The target was a bacterial response regulator receiver protein.

Target sequence: MSEWVLIVDDEAMIRENLKAYLEDEGLKVATFEAVTPALSWLRAGGTCRVCIMDMRLSDMDGNSAIRILRQSYPEMEFLIHTGSSSYNLPEDLRSMGLDDDRVYHKPLCDMAPLAAAVRVLAARWGGGA

Starting minibinder: SKEERKLVKRDIKVVLVQKIWTANRIKELVAGGGLDTEEGRKQILYYAESYEALTKRLISLVRMLM

Predicted complex (target, then binder):
């Protein structure tokens, strides 16, 4: 059973670039421009193991989005995709299991490491605490 | 191989999008007064160096098709 990889990013150019690469790598990808439509899709029965979250979103900041999604979907894994070179992972997100290895800074010169991280996280069926 | 060349062409398209995004980010920082602060100049330099790395990657990928 394959689950979707979720991309939440308000920049269509980045969303489409990531989606095309990951689909070519054999992953199922769902994309959303904001957190609210992603939540609606999940509540309507969408299943997602891994979410690639942009930190600059039109409806809320990405740290807040991760907190909300983790509360409702505690087995969801996150990769952060940020345009801030100085981004610091908040301590409460670290307590949830995110570390600096989950942070990918824009631009991505090579997407292979991101795709590999997605595959590793997606393979953790059942949330493997 | 045909599969390797297909992946190289895909990677070229990816790099082009990343370069465009990077250039737009620099433009955004400059328009926001980034050249006037130490932090803004550091951010602009980071993206300029990233753009250079992306250009070098693009050249390498194109050469693989030659």
């Amino acid at each position: 059973m394959s689950e979707w990889v979720l991309i939440v990013d308000d920049e269509a150019m980045i969303r489409e670039n990531l989606k095309a690469y990951l689909e070519d790598e054999g992953l199922k990808v769902a994309t959303f421009e904001a957190v609210t439509p992603a939540l609606s899709w999940l509540r309507a029965g969408g299943t997602c193991r891994v979410c690639i979250m942009d930190m600059r979103l039109s409806d809320m900041d990405g740290n807040s989005a991760i907190r909300i999604l983790r509360q409702s979907y505690p087995e969801m894994e996150f990769l952060i995709h940020t345009g801030s070179s100085s981004y610091n992972l908040p301590e409460d997100l670290r307590s949830m299991g995110l570390d600096d290895d989950r942070v990918y800074h824009k631009p991505l010169c090579d997407m292979a490491p991101l795709a590999a991280a997605v595959r590793v996280l997606a393979a953790r069926w059942g949330g493997g605490a | 191989s045909k599969e390797e060349r297909k992946l190289v062409k895909r990677d070229i398209k990816v790099v082009l999008v990343q370069k465009i995004w990077t250039a737009n980010r620099i433009k955004e920082l400059v328009a926001g007064g980034g050249l006037d602060t130490e932090e803004g100049r550091k951010q602009i330099l980071y993206y300029a160096e990233s753009y250079e790395a992306l250009t070098k990657r693009l050249i390498s990928l194109v050469r693989m098709l030659m």

All structures and outcomes here were computed, so each verdict reflects a predicted interface and not a measured affinity.

Round 1 made p.Val15Met in the binder's first helix, and predicted binding was essentially unchanged. Valine had only grazed target Cys109, whereas the longer methionine rested against it, and binder Thr22 met target Pro107. The added contact brought no clear benefit, and the starting design remained the running best.

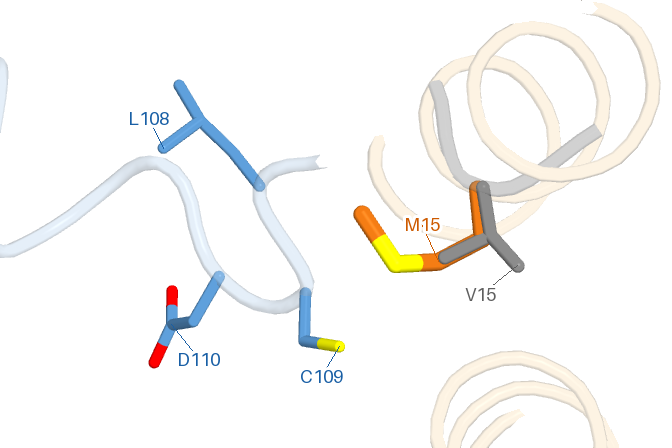
The p.Val15Met site, with the old side chain in gray, the new one in orange and target Leu108, Cys109 and Asp110 in blue. These views use one predicted model apiece and draw its polar contacts as dashes; the description keeps to bonds found in a majority of the models.

Round 2 combined p.Leu7Val and p.Arg10Leu in the first helix, and the pair underperformed in silico. Binder Arg10 had lain against target Tyr21 and formed salt bridges with Asp24 and Glu25. The variant docked differently, with its Val7 on target Arg43 and its Leu10 on target Gln71. Losing the charge pairing may have unseated it, though the two mutations were not separated here.

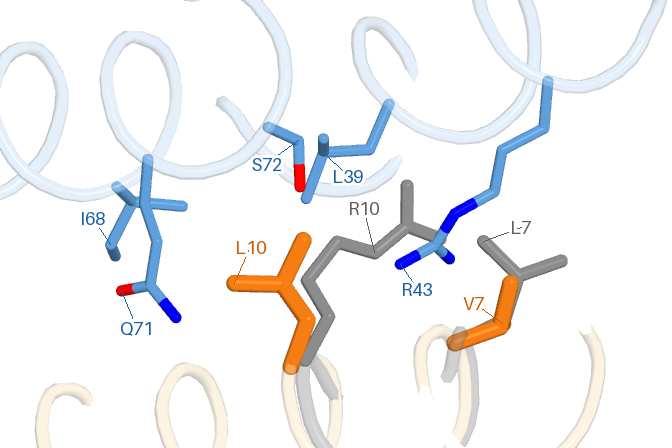
The p.Arg10Leu and p.Leu7Val sites with target Arg43 and Gln71, the old binder laid onto the new pose.

Round 3 placed p.Gln43Asn in the second helix, and the calculation was indifferent. Glutamine had no lasting target contact, while the shorter amide hydrogen-bonded to target Ser85. A bond to this loop may have been worth little more than the bonds to water it replaced.

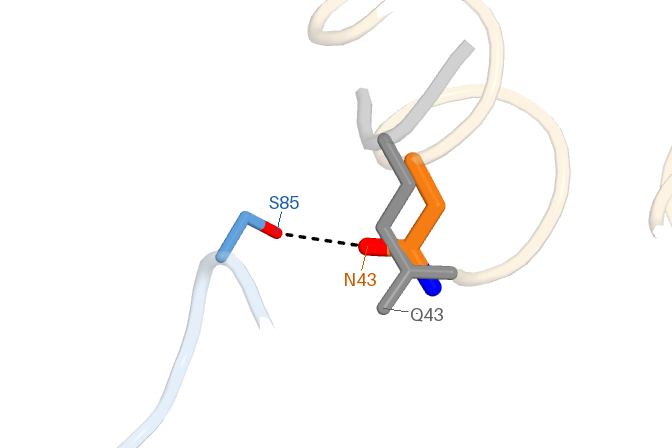
The p.Gln43Asn site beside target Ser85.

Round 4 introduced p.Gln18Glu in the first helix, and predicted binding was stronger. Like glutamine, glutamate hydrogen-bonded to target Asn17 and the Leu108 backbone and lay against Pro107 and Leu108. The backbone of binder Val14 also gained a hydrogen bond to target Asn17. A carboxylate of the same reach may have been a better acceptor here. This variant became the running best, and Glu18 was carried forward.

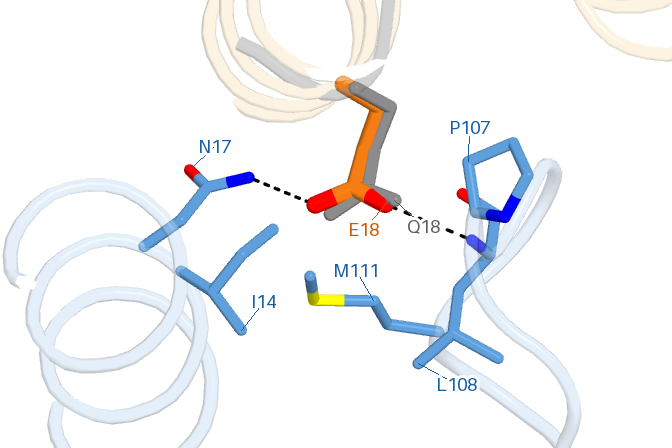
The p.Gln18Glu site among target Asn17, Pro107 and Leu108.

Round 5 tested p.Trp21Asp in the first helix, which was heavily disfavored by the calculation. Tryptophan had hydrogen-bonded to target Glu11 and covered Ile14, Lys106 and Pro107. With aspartate, the binder could not be placed reliably. The likely causes were the loss of a broad nonpolar surface and a new negative charge near target Glu11.

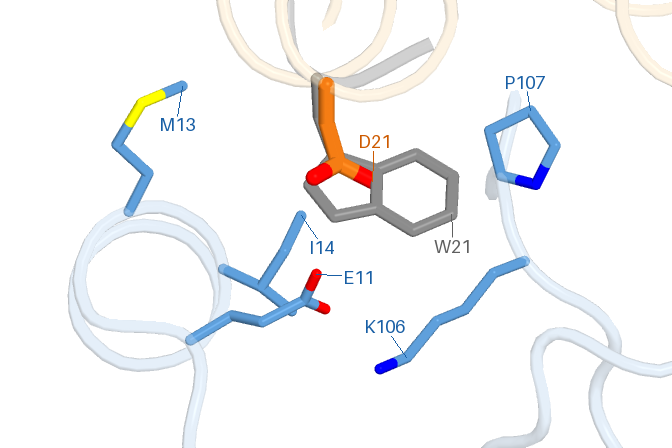
The p.Trp21Asp site with target Glu11, Ile14, Lys106 and Pro107.

Round 6 paired p.Glu18Asp with p.Asn24Glu in the first helix and was predicted to diminish binding. Binder Asp18 still reached target Asn17 and Pro107 but lost Leu108, including the backbone hydrogen bond. Binder position 24 only brushed target Met13 either way. New links from binder Arg25 to target Glu11 and from binder Gln43 to target Gly83 did not compensate. Aspartate may have been too short, though it was not tested alone.

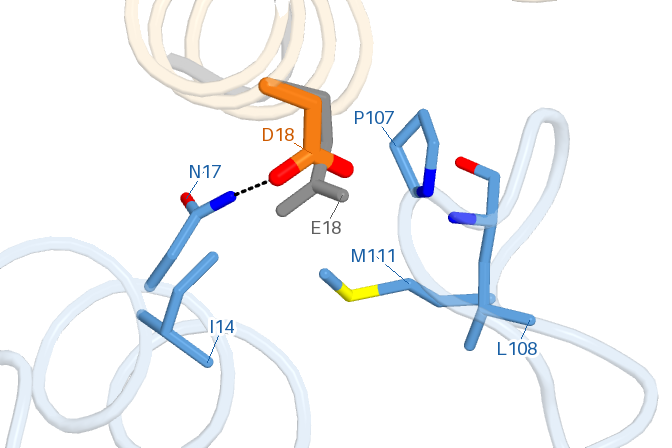
The p.Glu18Asp site among target Asn17, Pro107 and Leu108.

Round 7 tried p.Leu7Tyr early in the first helix and came out level with the running best. Leucine had skimmed target Asp24, and tyrosine merely skimmed Asp24 and Glu25, apparently finding little surface for its ring.

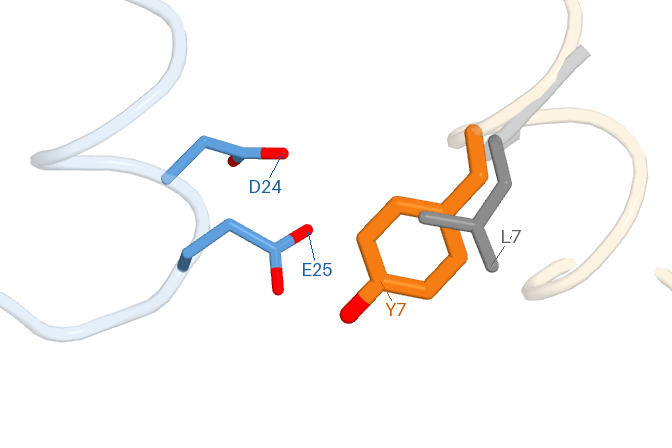
The p.Leu7Tyr site near target Asp24 and Glu25.

Round 8 reversed a charge in the second helix with p.Glu39Lys, leaving predicted binding about the same. Neither side chain made persistent contact with the target, which probably explained the indifference.

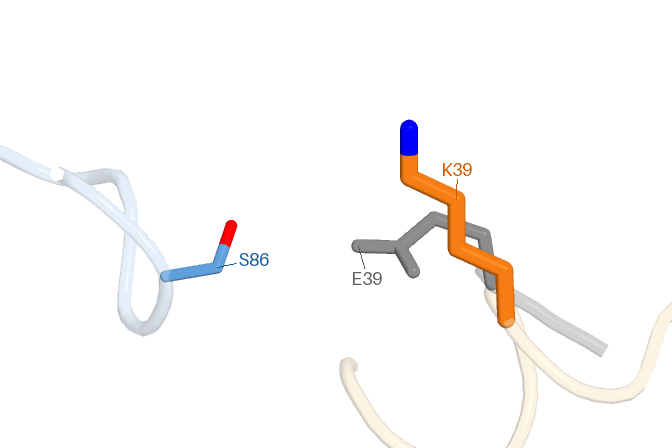
The p.Glu39Lys site with target Ser86.

Round 9 made p.Val14Ala in the first helix, with no appreciable effect in silico. Alanine kept the backbone hydrogen bond to target Asn17 but gave up valine's contacts with Tyr21 and Met111. Binder Arg10 gained a hydrogen bond to target Tyr21 and binder Trp21 reached target Met13, perhaps offsetting the loss. Val14 stayed.

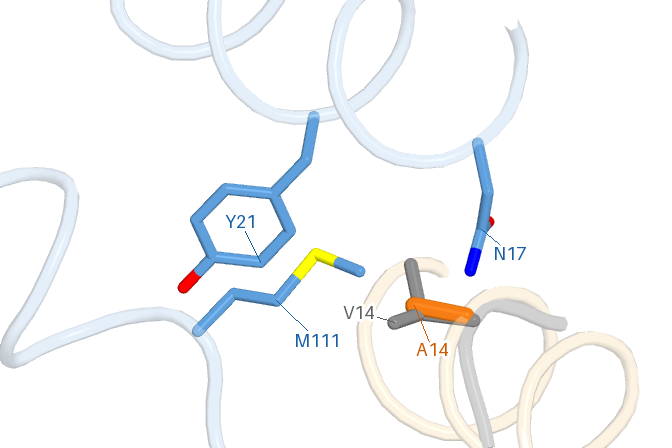
The p.Val14Ala site with target Asn17, Tyr21 and Met111.

Round 10 joined p.Glu18Leu in the first helix to p.Ser50Tyr in the second, and predicted binding was far weaker. Both original residues had touched target Pro107, and the variant gave no dependable binding mode. Leucine could not supply glutamate's side-chain hydrogen bonds, and tyrosine may have crowded the proline. Either mutation, or both, could have been responsible.

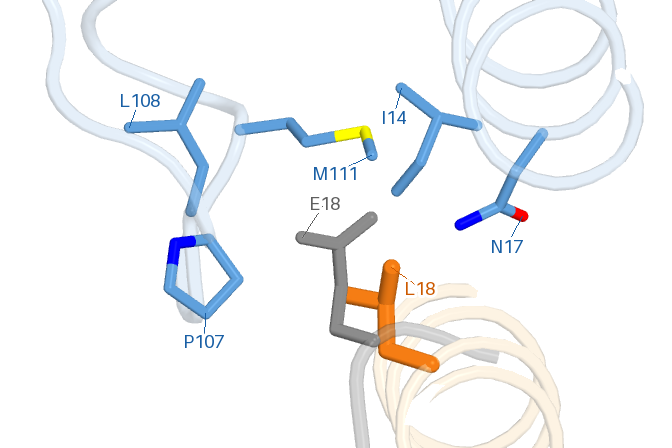
The p.Glu18Leu site among target Asn17, Pro107 and Leu108.

Round 11 introduced p.Arg10Val in the first helix, which the calculation disfavored. Valine touched target Asp24 but lost Tyr21 and the salt bridges to Asp24 and Glu25. Binder Arg57 also loosened its hold on target Cys109 and Asp110. A short, neutral side chain seemed a poor match for the acidic patch.

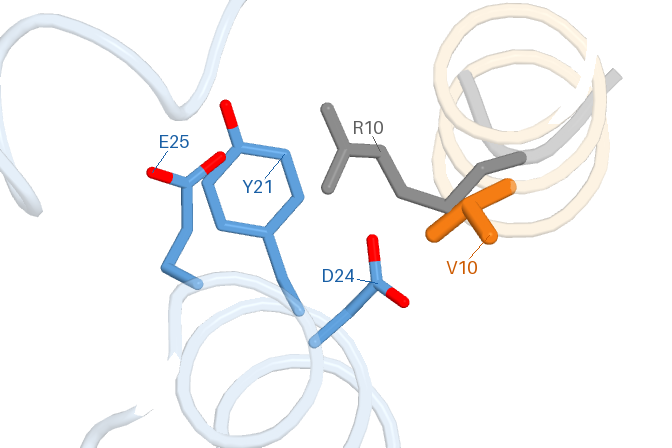
The p.Arg10Val site facing target Tyr21, Asp24 and Glu25.

Round 12 trimmed a first-helix side chain with p.Ile20Val, and predicted binding held steady. Valine sat against target Met13 as isoleucine had, suggesting that the extra carbon was dispensable.

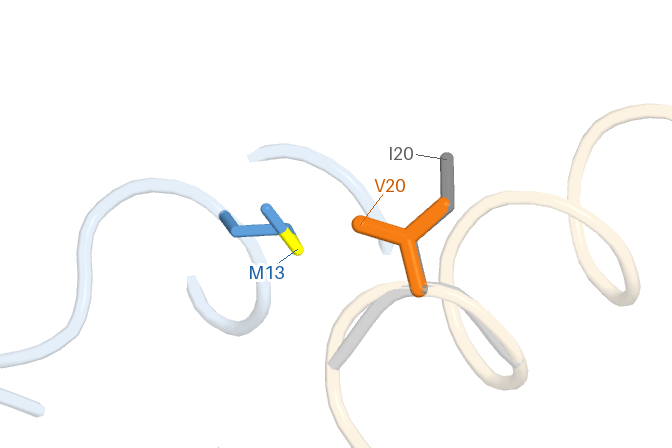
The p.Ile20Val site beside target Met13.

Round 13 tested p.Val14Trp in the first helix, and the variant underperformed by a wide margin in silico. Tryptophan kept valine's contacts with target Tyr21 and Met111, pressed against Asn17, Leu18 and Leu108, and hydrogen-bonded to the Leu108 backbone. However, the backbone bond to target Asn17 disappeared, as did the packing of binder Arg57 against target Asp110. Since alanine had been tolerated, excess bulk probably disturbed the fit despite the added contacts.

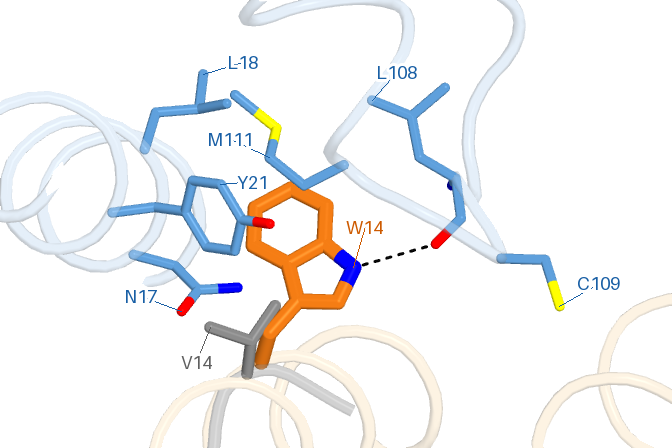
The p.Val14Trp site among target Asn17, Leu18, Tyr21, Leu108 and Met111.

Round 14 tried p.Ile20Ser, which was neither favored nor disfavored. The small polar serine kept only a glancing contact with target Met13, so close hydrophobic packing from this first-helix position appeared unnecessary.

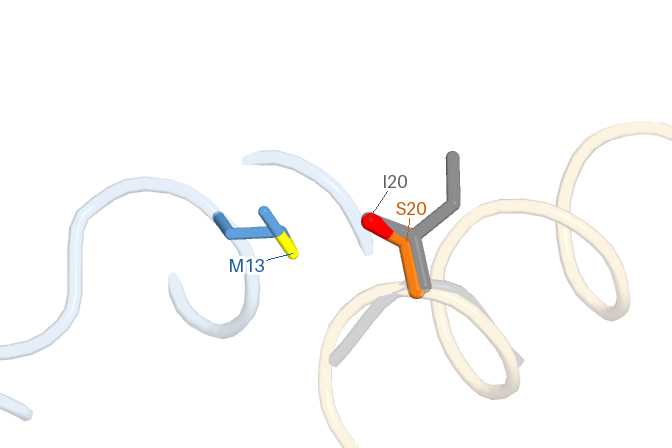
The p.Ile20Ser site beside target Met13.

Round 15 made p.Arg10Leu alone, and it was predicted to diminish binding sharply. Without arginine's contacts to target Tyr21, Asp24 and Glu25, the binder had no trustworthy placement. Together with the valine result, this suggested that a nonpolar side chain could not stand in for the long, positively charged one.

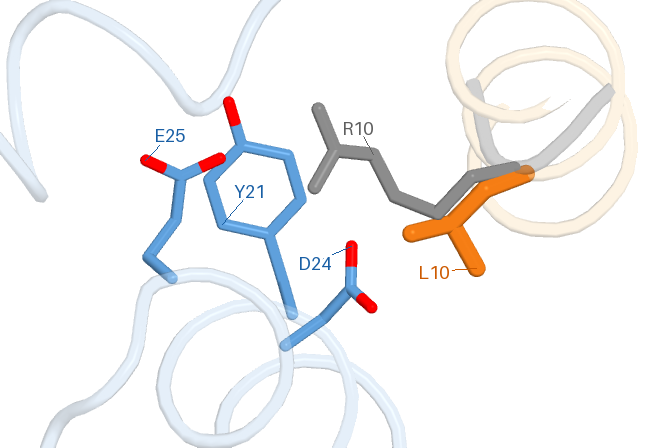
The p.Arg10Leu site with target Tyr21, Asp24 and Glu25, the variant laid onto the earlier design's pose.

Round 16 combined p.Leu7Arg and p.Ile20Thr in the first helix, and the pair outperformed the running best in silico. Binder position 7 traded a faint contact with target Asp24 for one with Glu25. Binder Thr20 stayed against target Met13, now joined by binder Trp21, while binder Arg57 lost its hydrogen bond to target Cys109 and its packing against Asp110. Positive charge near the acidic patch may have helped, but the contacts gave no clear explanation and neither mutation was isolated. Both entered the new running best.

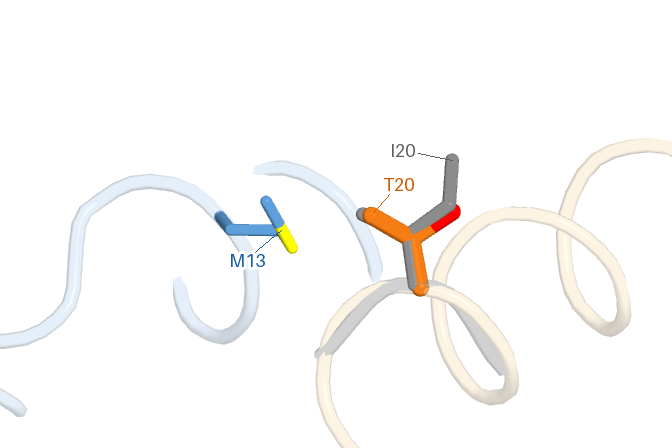
The p.Ile20Thr site beside target Met13.

Round 17 put p.Asn24Pro into the first helix, and predicted binding barely moved. Proline lost asparagine's light touch on target Met13, and binder Trp21 also left that residue. Binder Glu39 and Gln43 gained hydrogen bonds to target Ser86 and Ser85, respectively. Proline usually strains a helix, but no net penalty showed here. Asn24 was retained.

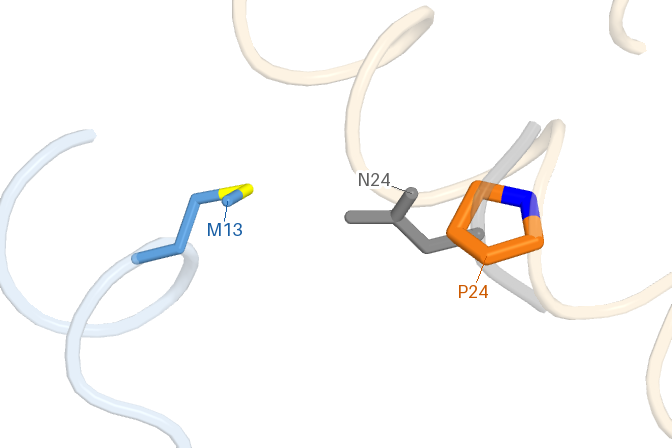
The p.Asn24Pro site with target Met13.

Round 18 paired p.Val17Arg with p.Arg25Ser in the first helix, and predicted binding was weaker. Binder Val17 had rested on target Met13 and Asn17, whereas arginine kept only Asn17. Binder Ser25 removed a positive charge near target Arg56 but made no stable contact. Gains between binder Gln43 and target Gly83 and between binder Arg57 and target Asp110 were not enough. Lost nonpolar packing may have outweighed any relief of repulsion, though the effects could not be separated.

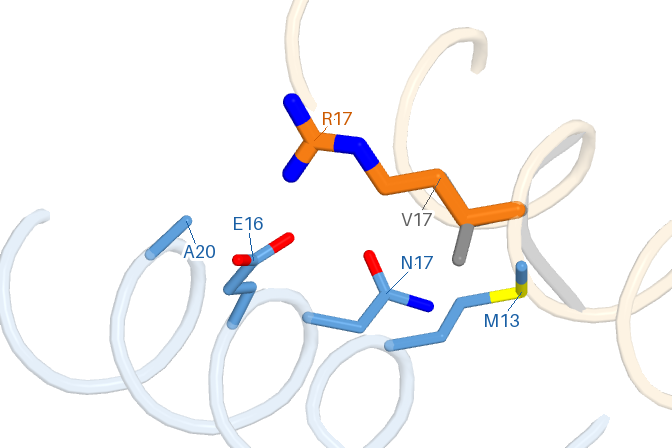
The p.Val17Arg site with target Met13, Glu16, Asn17 and Ala20.

Round 19 introduced p.Lys6Arg in the first helix and was predicted to boost binding. Lysine had no consistent partner, but arginine formed a salt bridge with target Asp24. Because the charge was unchanged, the gain plausibly came from arginine's longer reach and broader hydrogen-bonding group. The variant became the running best.

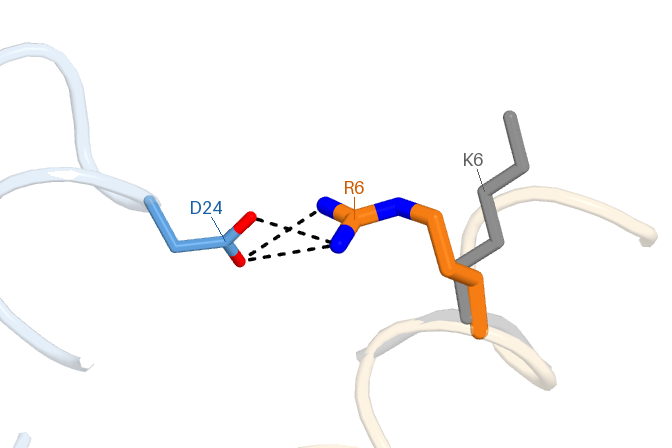
The p.Lys6Arg site beside target Asp24.

The best design overall carried p.Lys6Arg, p.Leu7Arg, p.Gln18Glu and p.Ile20Thr. Its predicted binding was far stronger than that of the starting design, and its interface was modelled with confidence.

Final sequence: SKEERRRVKRDIKVVLVEKTWTANRIKELVAGGGLDTEEGRKQILYYAESYEALTKRLISLVRMLM

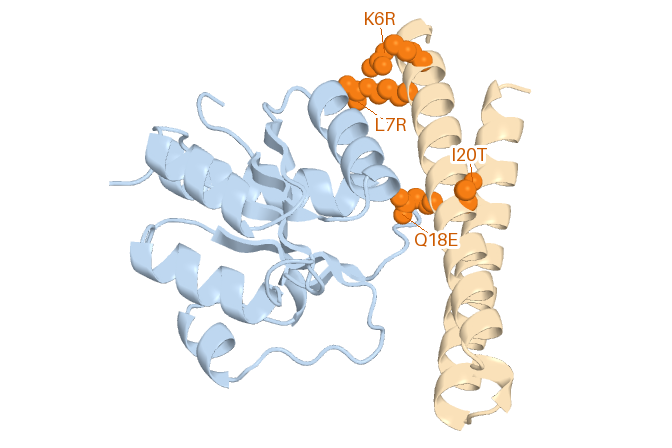
The whole final complex, with the target in pale blue, the binder in pale orange and the side chains that differ from the start as orange spheres.

Taken together, the predictions favored a binder anchored by Arg10, Glu18 and Trp21 along its first helix. Position 10 called for a long cation facing target Asp24 and Glu25, supported by arginine at position 6. Position 18 did best with a hydrogen-bond acceptor long enough to reach both target Asn17 and the Leu108 backbone. Position 21 suited a large aromatic that could cover target Ile14, Lys106 and Pro107 while bonding to Glu11.

Between these anchors, the calculation preferred a small side chain at binder position 14 and, less certainly, a nonpolar one at 17, while position 20 accepted varied chemistry. In the second helix, binder Tyr46, Tyr47, Ser50, Leu54 and Arg57 lined the target loops around Ser85 and Pro107, although none was varied alone. The predictions argued against aliphatic residues at binder position 10, tryptophan at 14 and aspartate at 21 and, from paired mutations only, against shortening the side chain at 18 or making it nonpolar. Simply adding contacts did not reliably strengthen predicted binding.